The target was the rhodanese domain of the tRNA sulfurtransferase from Pseudomonas putida: ALPGQIVIDIRHPDAQEDEPLVLEGIEVQAMPFYAINSKFKHLDPTRQYLLYCDKGVMSRLHAHHLLSEGHANVRVYRP

The starting design was an 84-residue minibinder: SKKLSARDIRRLRAFAYLQKQIANKFLPDEVGDPRNGTPEQRELKDEVGAAYAKFFRLMLGGLPFSKRDKARLFDMFMRIVLSN

Co-folded model of the target and the binder:
């Protein structure tokens, strides 16, 4: 991740608590995938968001969906 | 444990339907011969199914329903999400 980009941890809250994602110098927001579809439009559209999950399957799936809905500021994060 | 209401079922079914629509956009269209998928496509479908199963188990585990009701809800979710 680059400075100014925001990582969204889309994992279940239990996974977020058990294995917190902490990235030095990078903002990490918690937003489980069941919340992202309704909340993404309220995020700052001038910022780039990178979706994170354990294996990348759910993050690819939801990034694909958000892109198909017309959002251009979302990609997948791979640590 | 909490009694499973018709409203609870409606909300969870709506969530499953939304997830099915999202997953269908991501996965290859298999209209026609069901044997058209490559091994890689079939593996991806299995991975998506496994990811949803893992997530639903965690989500249901945090809810105050009986084990029997949770098993029924899990089966309903997976049947919907993995259907065409």
């Amino acid at each position: 991740a680059l400075p100014g980009q925001i990582v969204i941890d889309i994992r279940h809250p239990d996974a977020q608590e058990d294995e917190p994602l902490v990235l030095e110098g990078i903002e990490v927001q918690a937003m489980p995938f069941y919340a992202i579809n309704s909340k993404f439009k309220h995020l700052d559209p001038t910022r780039q968001y990178l979706l994170y999950c354990d294996k990348g399957v759910m993050s690819r799936l939801h990034a694909h969906h958000l892109l198909s809905e017309g959002h251009a500021n979302v990609r997948v994060y791979r640590p | 444990s909490k009694k499973l209401s018709a409203r609870d079922i409606r909300r969870l079914r709506a969530f499953a339907y939304l997830q099915k629509q999202i997953a269908n956009k991501f996965l290859p269209d298999e209209v026609g011969d069901p044997r058209n998928g490559t091994p890689e496509q079939r593996e991806l479908k299995d991975e998506v199914g496994a990811a949803y199963a893992k997530f639903f188990r965690l989500m249901l585990g945090g809810l105050p329903f009986s084990k029997r009701d949770k098993a029924r809800l899990f089966d309903m979710f997976m049947r919907i999400v993995l259907s065409n």

The site combined a helical face of the target, including Val57, Met58, Arg60, Leu61, His64 and His65, with its loop residues His12, Phe33, Tyr34 and Asp54. The binder's first helix set Phe15 against the two loop aromatics and Ile22, Lys25 and Phe26 along the helical face. Its second helix ran from target Val57 toward target His12, with binder Tyr52 in between. All structures and outcomes here were computed, and no binding was measured.

## Step 1: F55D + L58R

In the binder's second helix, Phe55 lay against target His12, Phe33 and Tyr34, and Leu58 against target His12. The double mutant was predicted to bind more tightly and became the baseline. Asp55 kept only target Phe33, while Arg58 reached target His12 and Ala15. Binder Phe56 also took over Tyr52's contact with target Phe33. This edge may suit polar side chains, though neither mutation was tested alone.

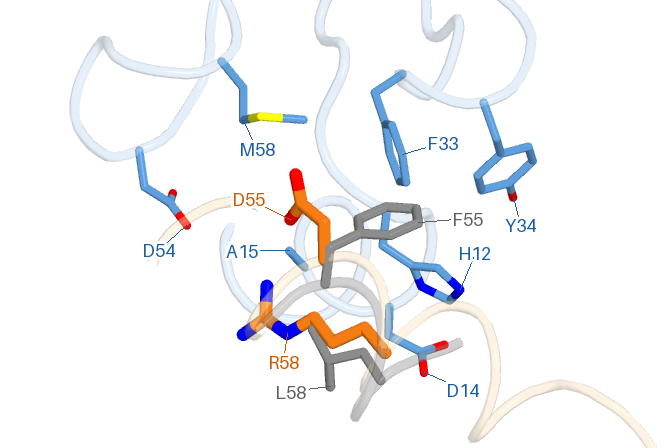
F55D + L58R near target His12, Ala15, Phe33 and Tyr34, with old side chains gray, new ones orange and target residues blue. Only one of the repeated predictions is pictured each time, with dashes for its possible hydrogen bonds; the discussion ignores those that don't recur across predictions.

## Step 2: F15G + I22P

In the first helix, binder Phe15 covered target Phe33 and Tyr34, and Ile22 met target Leu61, His62 and His65. Computed binding went down sharply, and the pair was dropped. No reliable complex emerged. Glycine and proline both destabilize helices, so the fold may have suffered along with the hydrophobic packing.

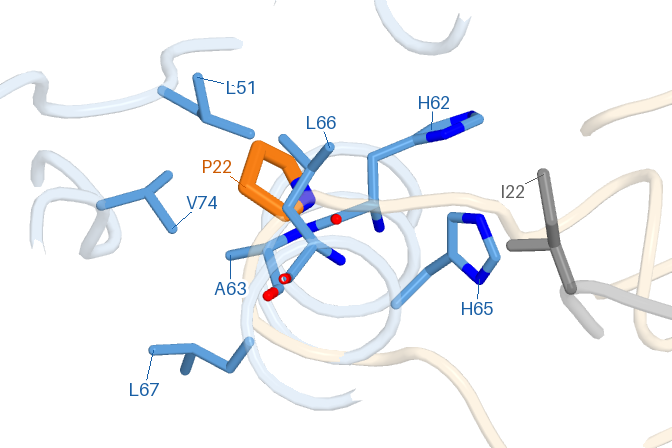
I22P overlaid on the baseline pose, near target His62, His65 and Leu66.

## Step 3: F26Y + A51M

Binder Phe26 rested on target Arg60, Leu61 and His64, and Ala51 on target Val57 and Met58. The combination was computed to be strongly unfavorable and was not kept. The binder could not be placed with confidence. Both mutations added bulk at packed positions, so either could have caused crowding.

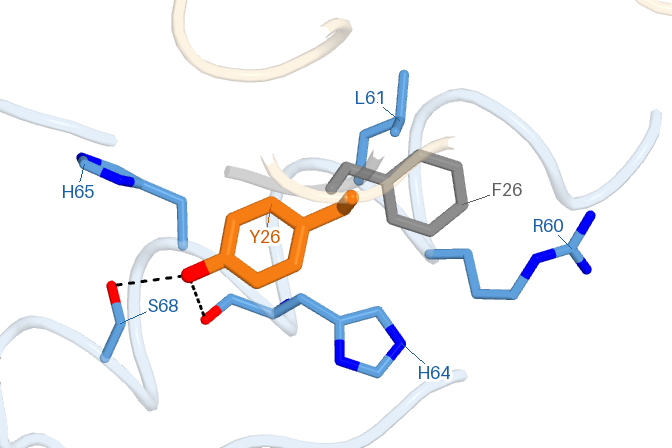
F26Y beside target Arg60, Leu61 and His64.

## Step 4: I22R + D55H

Binder Ile22 sat against target Leu61, His62 and His65, while Asp55 touched target Phe33. This variant was predicted to bind far more weakly, so the baseline stood. Its binding geometry was uncertain. Burying a charge beside target Leu61 was a plausible cost, but the new histidine may have contributed.

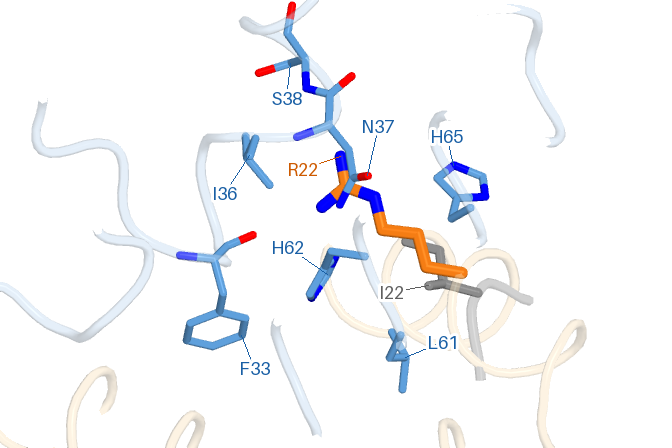
I22R overlaid on the baseline pose, among target Asn37, Leu61, His62 and His65.

## Step 5: K25R

Binder Lys25 formed a salt bridge with target Glu69, hydrogen-bonded to target Ser68, touched target His65 and shared a backbone hydrogen bond with target His64. The mutation was predicted to be harmless but no improvement, and lysine stayed. Arginine kept the salt bridge and backbone bond, and hydrogen-bonded to His65 in place of Ser68. One long, positive side chain apparently served as well as the other.

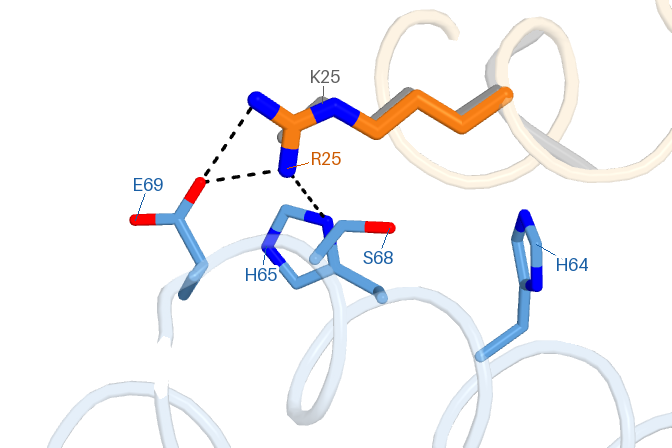
K25R with target His64, His65, Ser68 and Glu69.

## Step 6: L18M + F26V

Binder Leu18 only grazed target Asn37, whereas Phe26 spanned target Arg60, Leu61 and His64. Computed binding went down, and neither mutation was retained. Met18 remained marginal, Val26 no longer reached target Arg60, and binder Lys25 lost its backbone hydrogen bond to target His64. Valine's shorter reach seemed the likelier cause.

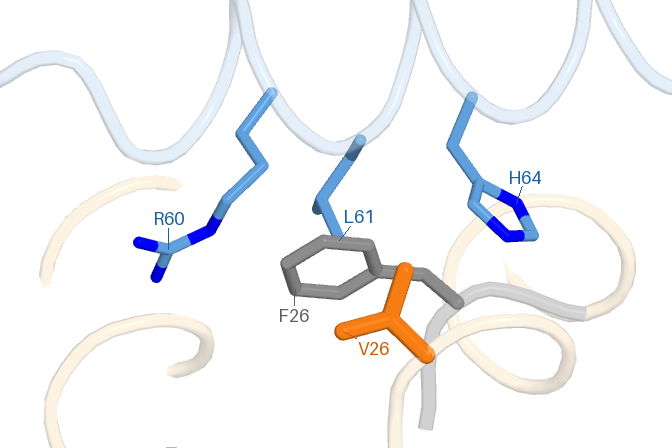
F26V with target Arg60, Leu61 and His64.

## Step 7: A23T + R58L

Binder Ala23 was at the fringe of target Leu61, and Arg58 lay on target His12 and Ala15. Together the mutations were predicted to be harmful and were set aside. Thr23 added no real contact. Leu58 lost target Ala15 but kept His12, with a backbone hydrogen bond to it. The cost could have come from that exchange or from threonine's poor fit to a helix.

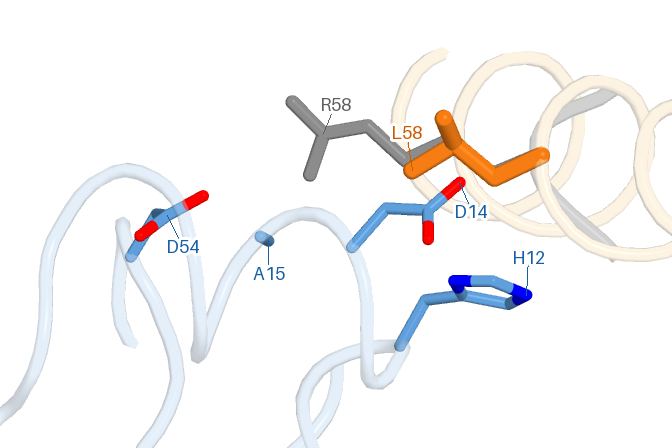
R58L near target His12, Asp14 and Ala15.

## Step 8: P28L

Binder Pro28, late in the first helix, had no consistent contact with the target. Computed binding went up, and P28L joined the baseline. Leucine made no lasting contact either, but its neighbors did: binder Asp29 packed against and hydrogen-bonded to target His64, and binder Glu30 formed a salt bridge with target Arg60. Meanwhile binder Gln19 and Ile22 lost their packing on target Phe33 and His62, respectively, and Lys25 lost its backbone bond. Removing proline probably let this stretch settle differently against the target.

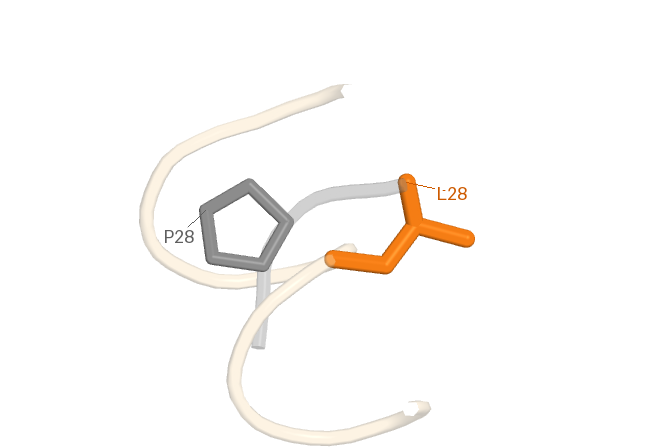
P28L, with no target residue near enough to draw.

## Step 9: I22Y + V48L

Binder Ile22 now rested on target Leu61 and His65, while Val48 brushed target Val57 and Leu61. The variant was predicted to bind more weakly and was discarded. Leu48 packed more fully on both its partners, but Tyr22 traded target Leu61 for Asn37, and binder Ala51 lost target Val57. The larger side chains may have displaced useful packing.

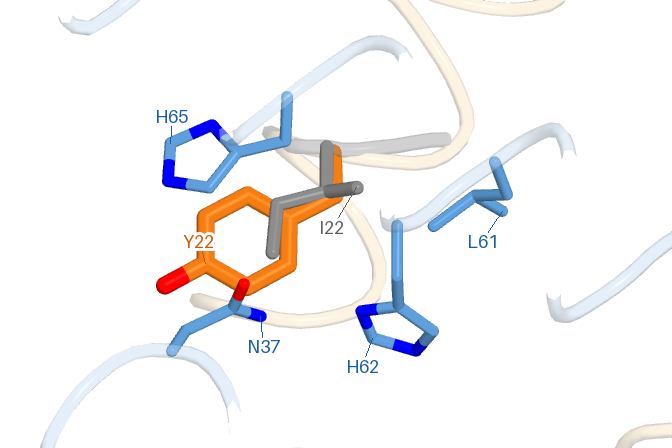
I22Y with target Asn37, Leu61 and His65.

## Step 10: F56A + R58A

Binder Phe56 touched target Phe33. Arg58 lay on target His12 and Ala15, by now with a backbone hydrogen bond to His12. The pair was computed to be favorable and was carried forward. Ala56 had no stable contact, while Ala58 kept both the packing and the backbone bond at target His12, so neither needed a long side chain. The contacts did not explain the gain, although alanine's preference for helices may have helped.

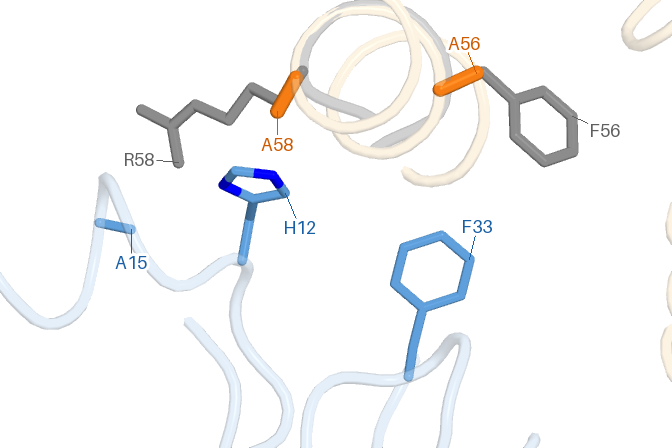
F56A + R58A near target His12, Ala15 and Phe33.

## Step 11: F26Q + K54T

Binder Phe26 still covered target Arg60, Leu61 and His64, and binder Lys54 formed a salt bridge with target Asp54. Computed binding went down steeply, leaving the baseline in place. Gln26 lost target Arg60, and Thr54 lost the salt bridge. New contacts from binder Leu18 to target Asn37 and binder Gln19 to target His62 apparently could not offset removing both a ring and a charge pair.

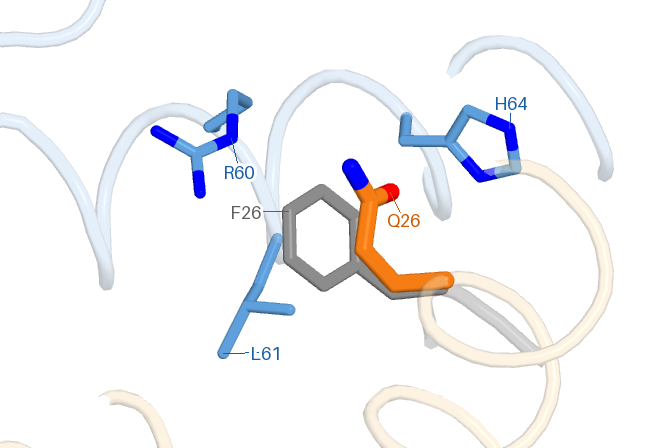
F26Q beside target Arg60, Leu61 and His64.

## Step 12: K25Y

In this baseline, binder Lys25 only skimmed target His64. Tyrosine was computed to be unfavorable and was not adopted. It touched His64 just as lightly, and binder Leu18 and Asp55 even gained packing, so the contacts offered no explanation. Since arginine had been tolerated, a positive charge in the vicinity of target Glu69 may have mattered.

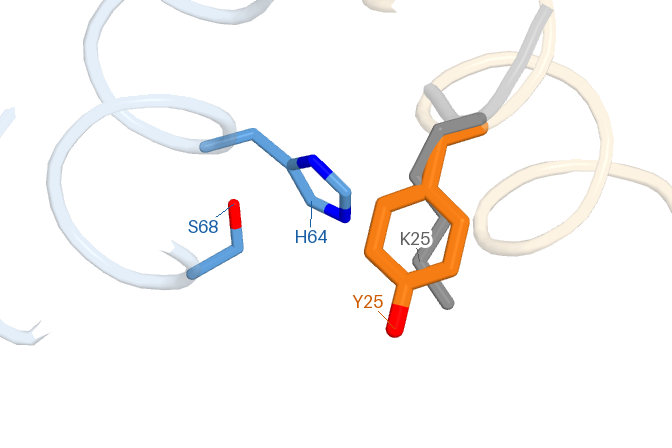
K25Y near target His64 and Ser68.

## Step 13: D55N

Binder Asp55 lay against target Phe33. Computed binding was essentially unchanged, and aspartate remained. Asn55 kept the same contact, and binder Gln19 gained a hydrogen bond to target His62. The negative charge therefore seemed dispensable in a polar side chain of this size.

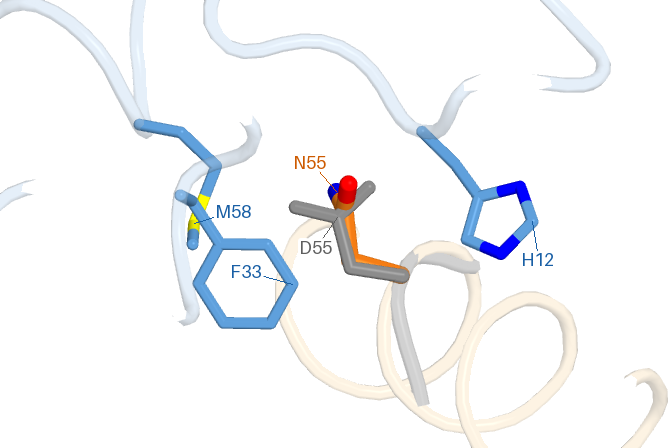
D55N with target His12, Phe33 and Met58.

## Step 14: Q19L + E30Q

Binder Gln19 made glancing contact with target Asn37 and His62, and Glu30 paired with target Arg60. The change was predicted to be harmful, and the baseline held. Leu19 stayed peripheral, while Gln30 only brushed target Arg60 and His64. Losing the salt bridge was the simplest explanation, though E30Q was not isolated.

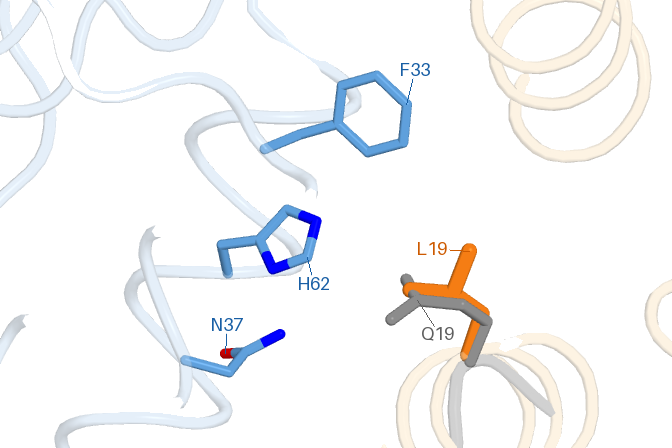
Q19L near target Phe33, Asn37 and His62.

## Step 15: F26I + Y52L

Both binder aromatics touched target Leu61, with Phe26 also on target Arg60 and His64, and Tyr52 on target Met58. The double mutant was predicted to bind much more weakly and was rejected. It yielded no dependable pose. Smaller aliphatic side chains may have been unable to cover the surface that the rings had.

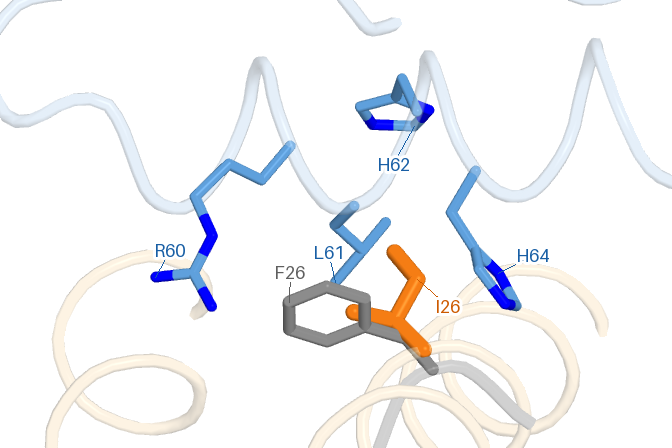
F26I overlaid on the baseline pose, with target Arg60, Leu61 and His64.

## Step 16: F26N

This mutation changed only binder Phe26, the ring over target Arg60, Leu61 and His64. It was computed to be highly unfavorable, and phenylalanine stayed. No trustworthy arrangement of the complex was found. Here the loss could be assigned to position 26 alone, probably because a small polar amide could not replace a broad nonpolar face.

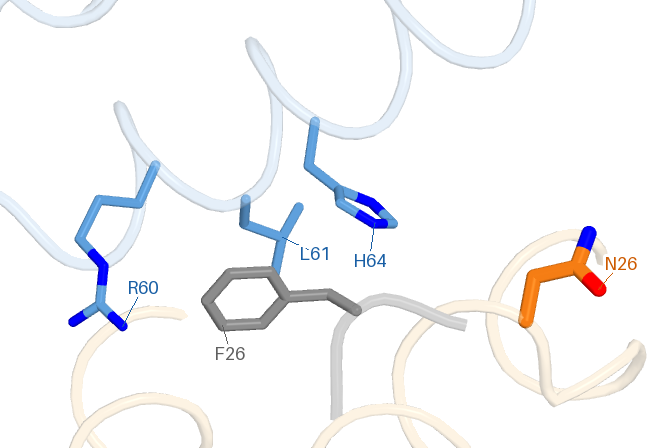
F26N overlaid on the baseline pose, beside target Arg60, Leu61 and His64.

## Step 17: V48F + D55L

Binder Val48 lightly touched target Val57 and Leu61, and Asp55 met target Phe33. The pair was predicted to be very harmful and was left out. The pose was too uncertain to assign contacts. Phenylalanine may have crowded the helical face, or leucine may have suited position 55 less than a small polar residue.

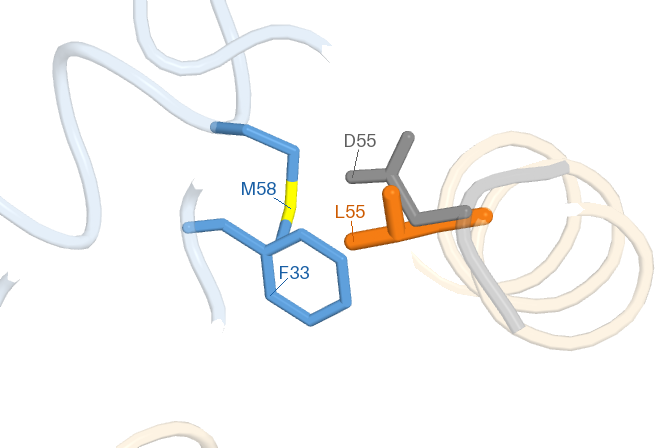
D55L overlaid on the baseline pose, near target Phe33 and Met58.

## Step 18: K2P

Binder Lys2, in the N-terminal loop, made no persistent contact with the target. Computed binding stayed about level, and the baseline was kept. Pro2 was equally uninvolved, and was probably tolerated because it lay outside both the helices and the interface.

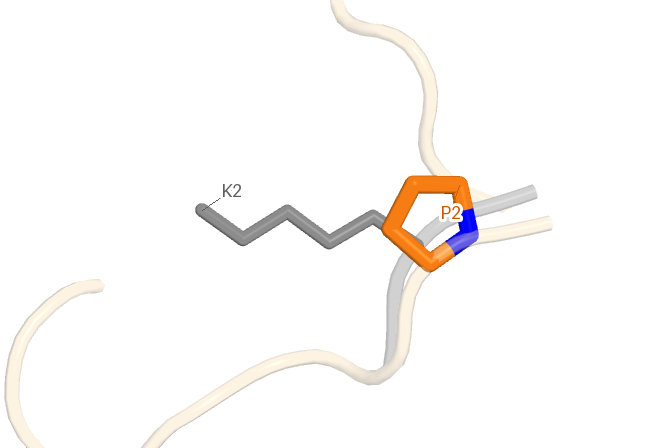
K2P, with no target residue close enough to show.

## The resulting design

The best design came from step 10: SKKLSARDIRRLRAFAYLQKQIANKFLLDEVGDPRNGTPEQRELKDEVGAAYAKDARAMLGGLPFSKRDKARLFDMFMRIVLSN

It differed from the start by P28L + F55D + F56A + L58A and was predicted to bind far more tightly, with a confidently modelled interface.

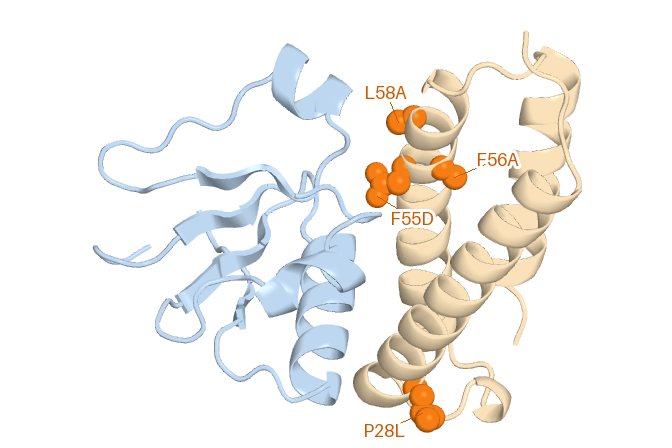
The final complex, with the target pale blue, the binder pale orange and side chains that differ from the start as orange spheres.

On the target's helical face, the predictions favored hydrophobic packing around Leu61, supplied by binder Ile22, Phe26 and Tyr52, with binder Ala51 and Tyr52 on target Met58. Phenylalanine at binder position 26 had the strongest support: every variant replacing it fared worse, although only asparagine was tested alone. Polar contacts flanked this core, joining binder Asp29 to target His64, binder Glu30 to target Arg60, and binder Lys54 to target Asp54. The first two appeared when leucine replaced proline at binder position 28.

At the target's loops, the favored design covered Phe33 and Tyr34 with binder Phe15 and Met59, and met target His12 through packing and a backbone hydrogen bond from binder Ala58. Small binder residues sufficed nearby, with aspartate or asparagine at 55 and alanine at 56.

The predictions also favored lysine or arginine over tyrosine at binder position 25. With the caution due to paired mutations, they argued against helix breakers at binder positions 15 and 22, charge or a large ring at 22, extra bulk at 48 and 51, and removing the salt bridges at 30 and 54.